Reviewing a minibinder for a LysR family substrate-binding domain

The target, a LysR family substrate-binding domain-containing protein from Actinomycetes: MSGFAPDALRVGYVPGVIVSKWERVWGERFPGSPLELIGVPQADQETALRAGRVDMCFVRLPIEREGMHAIPLYREVPVVVVPKDHPISLFEEVTRADLADERIQDADDIDALADTVALVAAVSGAAIMPQSLARLHHRRDLTYRPVTDAPDTEIALAWLIDNTTETVEEFIGIVRGRTARSSRSSRSEAVEPQRKSKRPVAGGKKGPANRARPRRRR

The starting design, a 70-residue minibinder: MDEREYLEKLAAGIEYDVGYLEGVAAAPGMSPEVRREVLAEEVEYALRRLRHFVRKLTAEYEADLARRAR

This is the structural model for those sequences.
Amino acid sequence: MSGFAPDALRVGYVPGVIVSKWERVWGERFPGSPLELIGVPQADQETALRAGRVDMCFVRLPIEREGMHAIPLYREVPVVVVPKDHPISLFEEVTRADLADERIQDADDIDALADTVALVAAVSGAAIMPQSLARLHHRRDLTYRPVTDAPDTEIALAWLIDNTTETVEEFIGIVRGRTARSSRSSRSEAVEPQRKSKRPVAGGKKGPANRARPRRRR
Amino acid sequence: MDEREYLEKLAAGIEYDVGYLEGVAAAPGMSPEVRREVLAEEVEYALRRLRHFVRKLTAEYEADLARRAR
């Protein structure tokens, strides 16, 4: 009788996040526990959590951290989107200085990027956005290239501290790739380990060099 | 890149900006006076963009030559 089924775990996700793998793994591992995946505009990512419309959300950082847990998952490469045959496409990558003479369309509103890419195509402009959004809004008449010195973005799984239920922890385990229940160590691994400092301690002294890539010959 | 590839890319970038300006010149719905003003602005824009392209491509080609030279 369906009237006694458990409530679904509700997981939001912002544009550009691909969730189908987690949905499949959840269904295989917990077939009696429904999962609802809900697309959430980035403008609403925090409000959806605080208002209880979702139990967890894949968010694009930064978010207000008060009362929130957030596990960083991966970084998104910044790219410039241009018309397909734009001369920028003749290079593997560009810098912000290379774009100084381009007409850059405003791309700050992640939720408006479908309109932004249409405008780039219409006026032969350019727009900088996370690569995931360039893929989501793919058009045959556009292409994109990495912008090596633009800020990247980062996707995290977030939930309210006060809503850390067993089901929430089970979903965290799937997203982090664990197969069995994990002991308490899951909290220690939910670190923010990857914000790998750009520094130096890591890089500067192993290679020969000057900022050149560290290896000898490439 | 070798010299042939450099020249092909240079030609492709130039052809892109020529095609861009041809599109501007052929755009419908402008009075002759507005068309002249738009073309003047768009020529300057295309020249700035082309100049940067030529400089960047040439610098990459020259870096490749220097790497091969010894």

The site comprised a mostly nonpolar target patch, P87, I88, L90 and F91, bordered by D85, H86 and S124 and by the charged D98, D101, E102 and R103. The binder met it with two helices, the first contributing K9, Y16 and Y20 and the second a face running from E42 to E60. Every residue numbered above 70 belongs to the target. All structures and binding effects described here were predicted by computer, not measured.

E41D/F53I/L57F/E60I came out far behind the starting design in the prediction. F53 had rested against target P87, L90 and F91, with L57 and E60 also on F91, while E41 only grazed R103. The variant could not be placed reliably. Reshaping so much around F91 may have spoiled the fit, but no single change could be blamed.

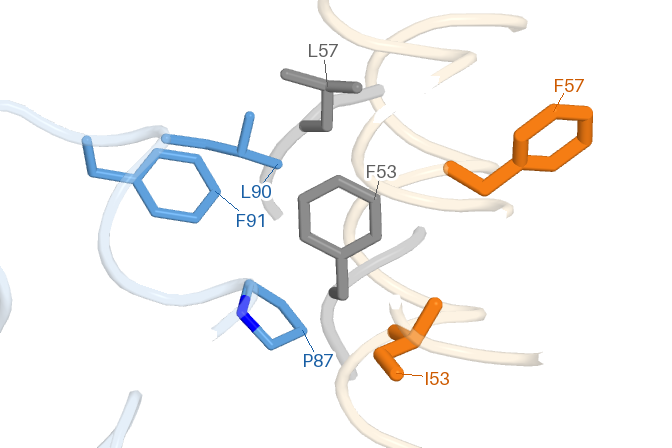
F53I and L57F near target P87, L90 and F91, with old side chains gray, new ones orange and target residues blue. Dashes in these pictures mark polar contacts in a single prediction; a bond that most other predictions lack is treated as absent in the text.

Y16N/E42V also finished far behind in the prediction, with no dependable binding position. It removed both a ring that had covered target D85, H86 and P87 and an acid that had paired with R103. Either loss could have mattered.

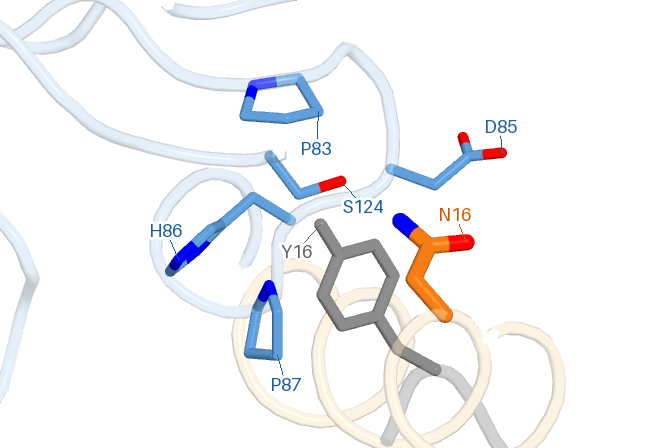
Y16N, overlaid on the earlier design's pose, beside target P83, D85, H86, P87 and S124.

With R48Q, the prediction put the binder far behind and left its placement uncertain. R48, on the second helix, had lain against target D101. Glutamine is shorter and neutral, so this acidic edge probably favored arginine's reach or positive charge.

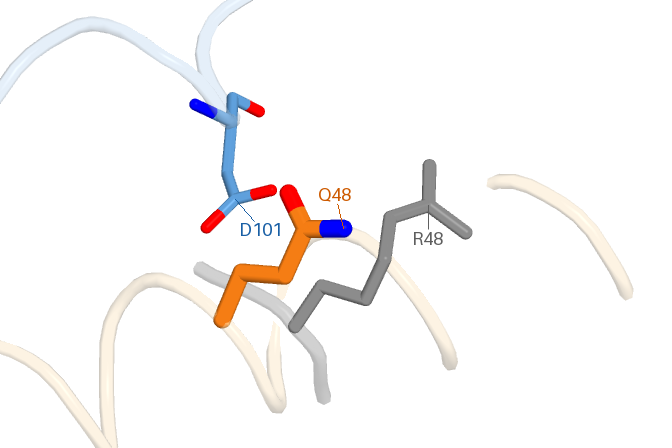
R48Q, overlaid on the earlier design's pose, beside target D101.

G13I came out ahead in the prediction. Glycine in the first helix had hardly reached target P87 and L90, whereas isoleucine packed against both, plausibly filling a nonpolar gap. The binder shifted: F53 left L90 for new contacts with H86, I88 and D98, K9 lost its hydrogen bond to the L90 backbone, and R49 lost contact with E102. This became the best design so far.

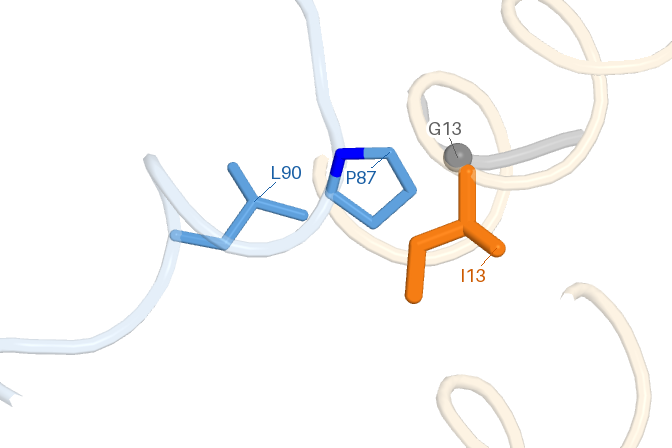
G13I next to target P87 and L90.

L50A came out about level with the G13I design in the prediction and was not kept. Neither side chain made lasting contact with the target, although the binder moved and Y45 gained a hydrogen bond to E102.

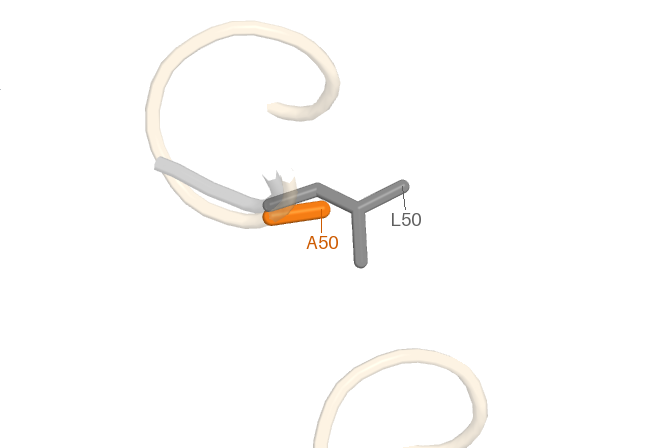
L50A, with no target residue near enough to draw.

The prediction placed Y20S/H52Y behind. Serine gave up the contact Y20 had made with target S124. Tyrosine at 52 preserved histidine's packing and hydrogen bond with D98 and also bonded to its backbone. The loss at 20 seemed the likelier cost, though the changes were not separated.

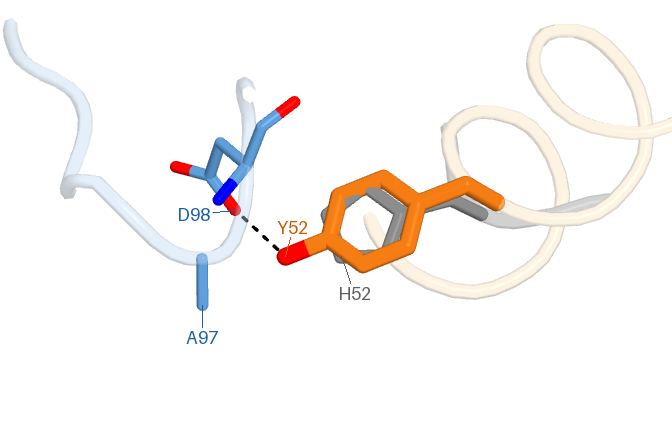
H52Y beside target A97 and D98.

F53Y made little predicted difference and was set aside. The ring stayed on target H86, P87 and I88 and gained a hydrogen bond to E102, but left F91 and D98. As the binder shifted, Y20 bonded to R103. Gains and losses may have canceled.

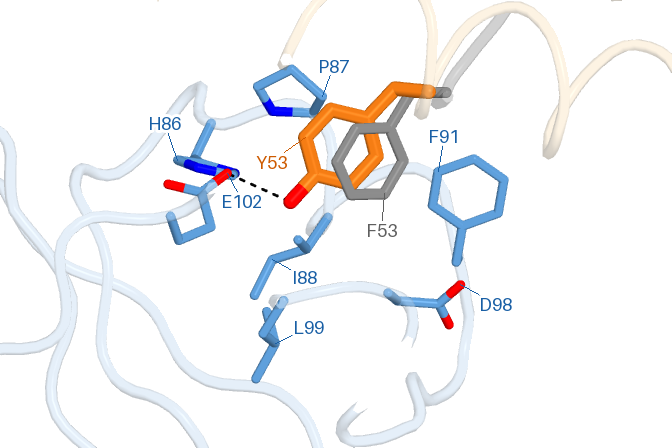
F53Y among target H86, P87, I88, F91, D98 and E102.

For H52R, the prediction was another near tie, and histidine stayed. Arginine still lay against target D98 but exchanged the hydrogen bond there for one to the A97 backbone and a salt bridge with D101. The extra charge pairing brought no clear benefit.

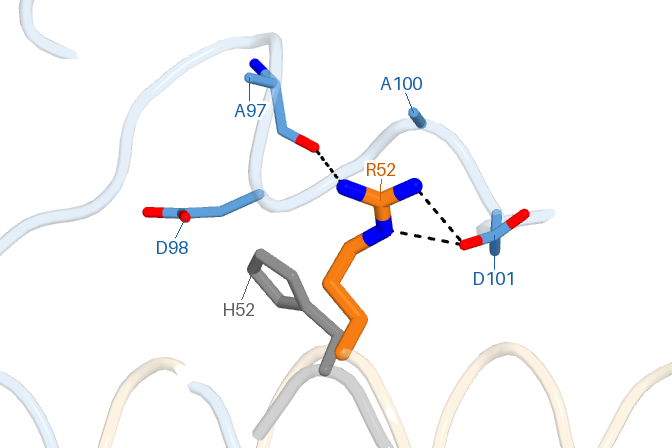
H52R near target A97, D98 and D101.

E15G/G19R moved ahead in the prediction. Neither first-helix position had engaged the target before. Now R19 formed a salt bridge with D85, while position 15 stayed out of contact and Y45 settled against D101. The bridge was the most evident explanation, although removing an acid near an acidic target could also have helped. Both changes were carried forward.

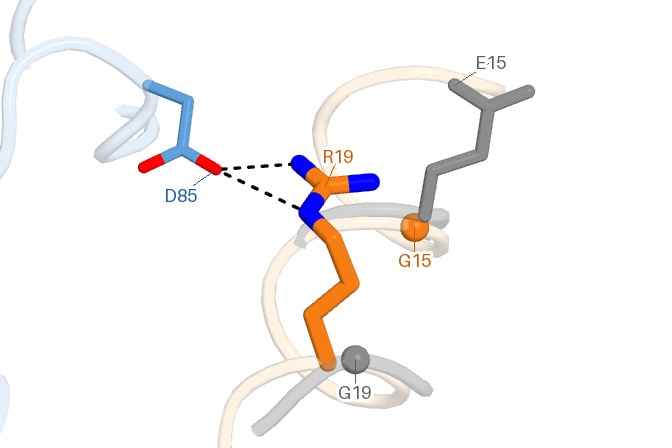
G19R and E15G, with target D85.

D17E/Y20E ran about even with that design in the prediction and was not adopted. Position 17 remained out of contact, and E20 replaced tyrosine's packing on target S124 with a hydrogen bond. Y16 also bonded to S124 but left P83. A polar contact could apparently stand in for the ring at 20.

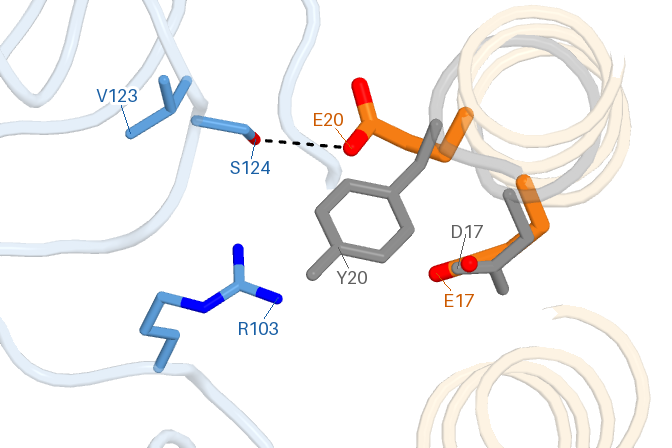
Y20E and D17E, with target R103, V123 and S124.

Y16R/E42P/R48Q/E60R fell far behind in the prediction. R16 left target P83 but bridged to D85 and bonded to S124, and R60 traded packing on F91 for a hydrogen bond to the L90 backbone. P42 lost the salt bridge to R103, and Q48 lost the one R48 had by then formed with D101. R48Q had already been costly alone, and proline may also have distorted the second helix.

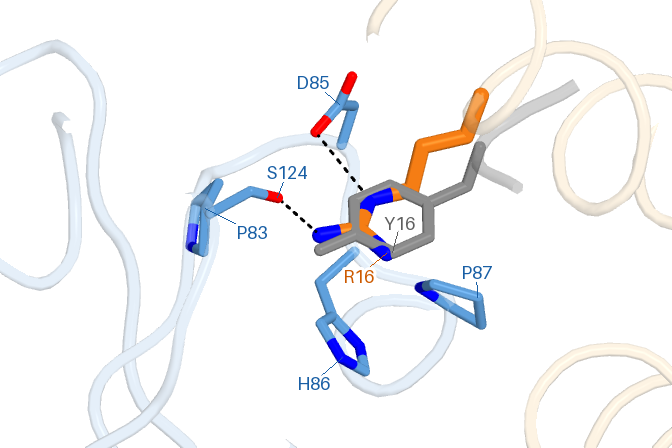
Y16R beside target P83, D85, H86, P87 and S124.

D17Y/R49M/H52F/F53Y came out ahead in the prediction and became the best design so far. Y17 reached target P87, which aspartate had not. M49 lay across D101 and E102 in place of arginine's salt bridge to E102, and F52 kept the packing on D98 without the hydrogen bond. Y53 again exchanged F91 and D98 for a bond to E102. Elsewhere, Y20 bonded to R103 and Y45 to E102, while R48 lost its bridge to D101. Broader nonpolar coverage may have outweighed the lost charge pairs, but no one change earned the credit, and F53Y alone had been neutral.

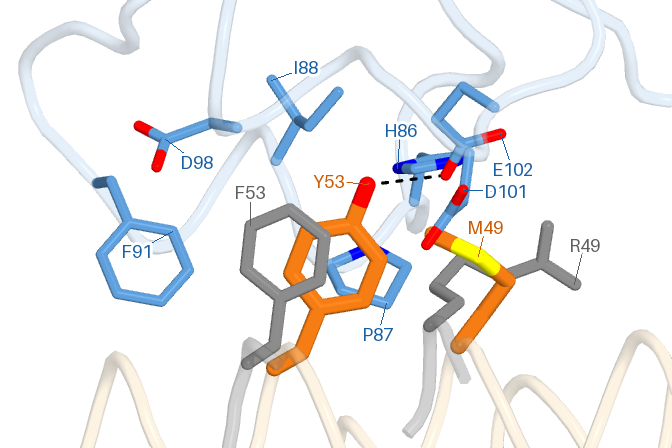
F53Y and R49M among target H86, P87, I88, F91, D98, D101 and E102.

Y53Q dropped far behind this new design in the prediction. Tyrosine had covered target H86, P87 and I88 and bonded to E102, but glutamine retained only P87. Since phenylalanine had served about as well as tyrosine, the ring was probably what mattered.

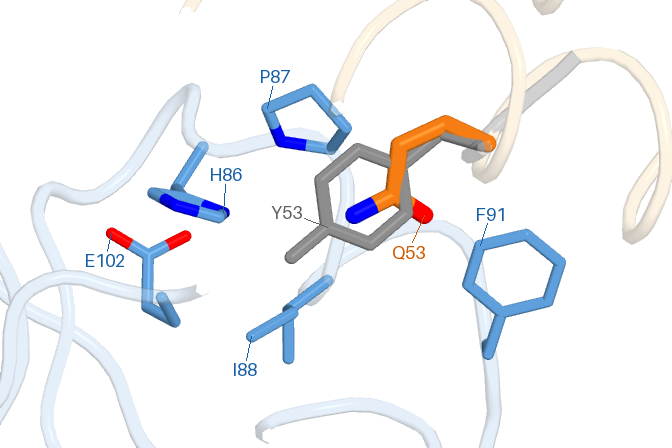
Y53Q near target H86, P87, I88, F91 and E102.

Y16L likewise came out far behind in the prediction. Leucine stayed on target D85 and P87 but missed H86. As the binder shifted, I13 left P87, R19 lost its bridge to D85 and Y20 left S124. The tyrosine appeared to seat the whole first helix.

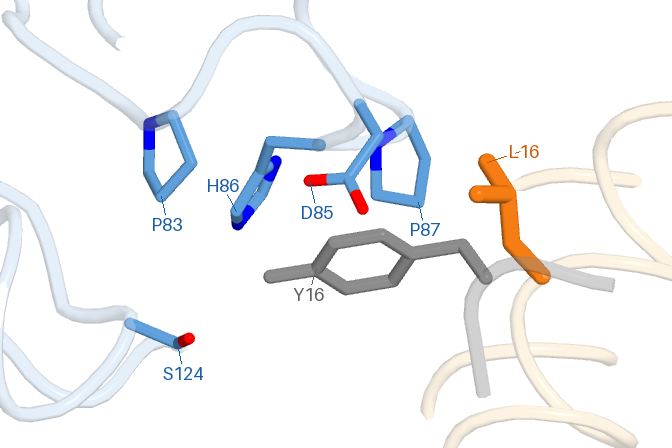
Y16L beside target P83, D85, H86, P87 and S124.

Y17L/M49Q/Y53F/E60R ended up behind in the prediction. L17 no longer reached target P87, and Q49 only brushed H86, D101 and E102. F53 regained F91 but lost the bond to E102, while R60 rested on F91 as glutamate had. Thinner packing at 17 and 49 was a plausible, unisolated cause.

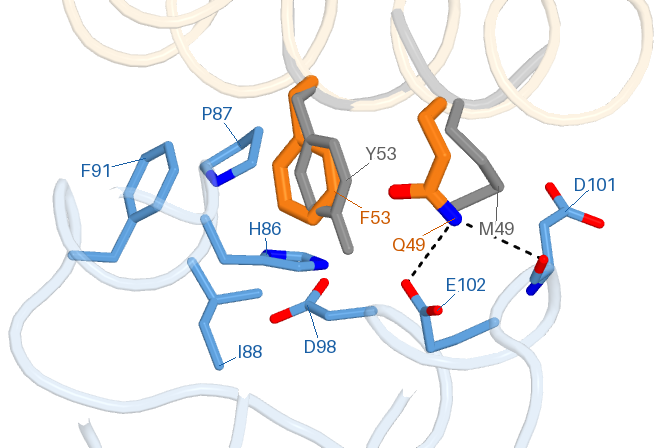
Y53F and M49Q among target H86, P87, I88, F91, D98, D101 and E102.

E42D left the prediction essentially unchanged and was not retained. The shorter acid still formed the salt bridge with target R103, suggesting that charge mattered more than length.

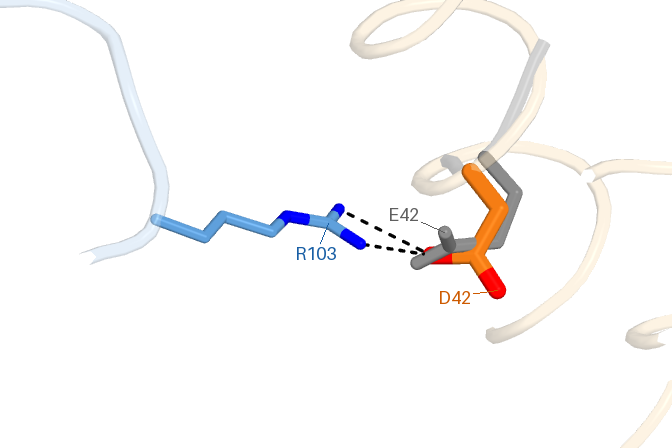
E42D beside target R103.

A26F, too, came out roughly level in the prediction and was left out. Neither alanine nor the much larger ring made steady contact with the target from this first-helix position.

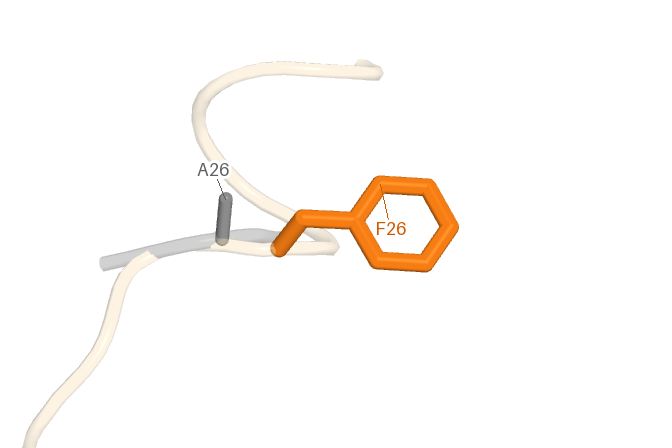
A26F, with no target residue within drawing range.

The best design overall carried G13I/E15G/D17Y/G19R/R49M/H52F/F53Y. It came out far ahead of the start in the prediction, with a confidently modelled interface.

Its sequence: MDEREYLEKLAAIIGYYVRYLEGVAAAPGMSPEVRREVLAEEVEYALRMLRFYVRKLTAEYEADLARRAR

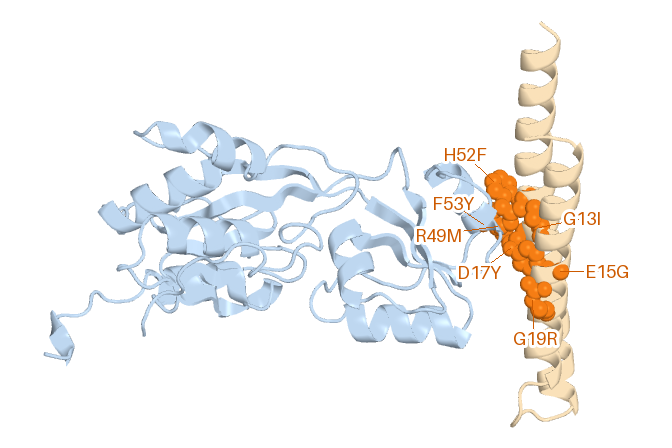
The whole final complex, with the target pale blue, the binder pale orange and side chains that differ from the start as orange spheres.

The predictions favored a binder that closes around target H86 and P87, with tyrosine at 16, an aromatic ring at 53 and isoleucine at 13 reaching P87 and L90. At the edges they favored opposite charges: arginine at 48 beside D101 and, on less direct evidence, arginine at 19 for D85 and either acid at 42 for R103. Y17, M49 and F52 added packing, though they were supported only as a group. Position 20 appeared to need a side chain that reaches S124, and K56, L57 and E60 remained against F91 throughout the accepted designs. The changes to avoid were loss of the ring at 16 or 53, glutamine at 48 and wholesale reshaping around F91. Changes at 26 and 50, off the interface, offered no predicted gain.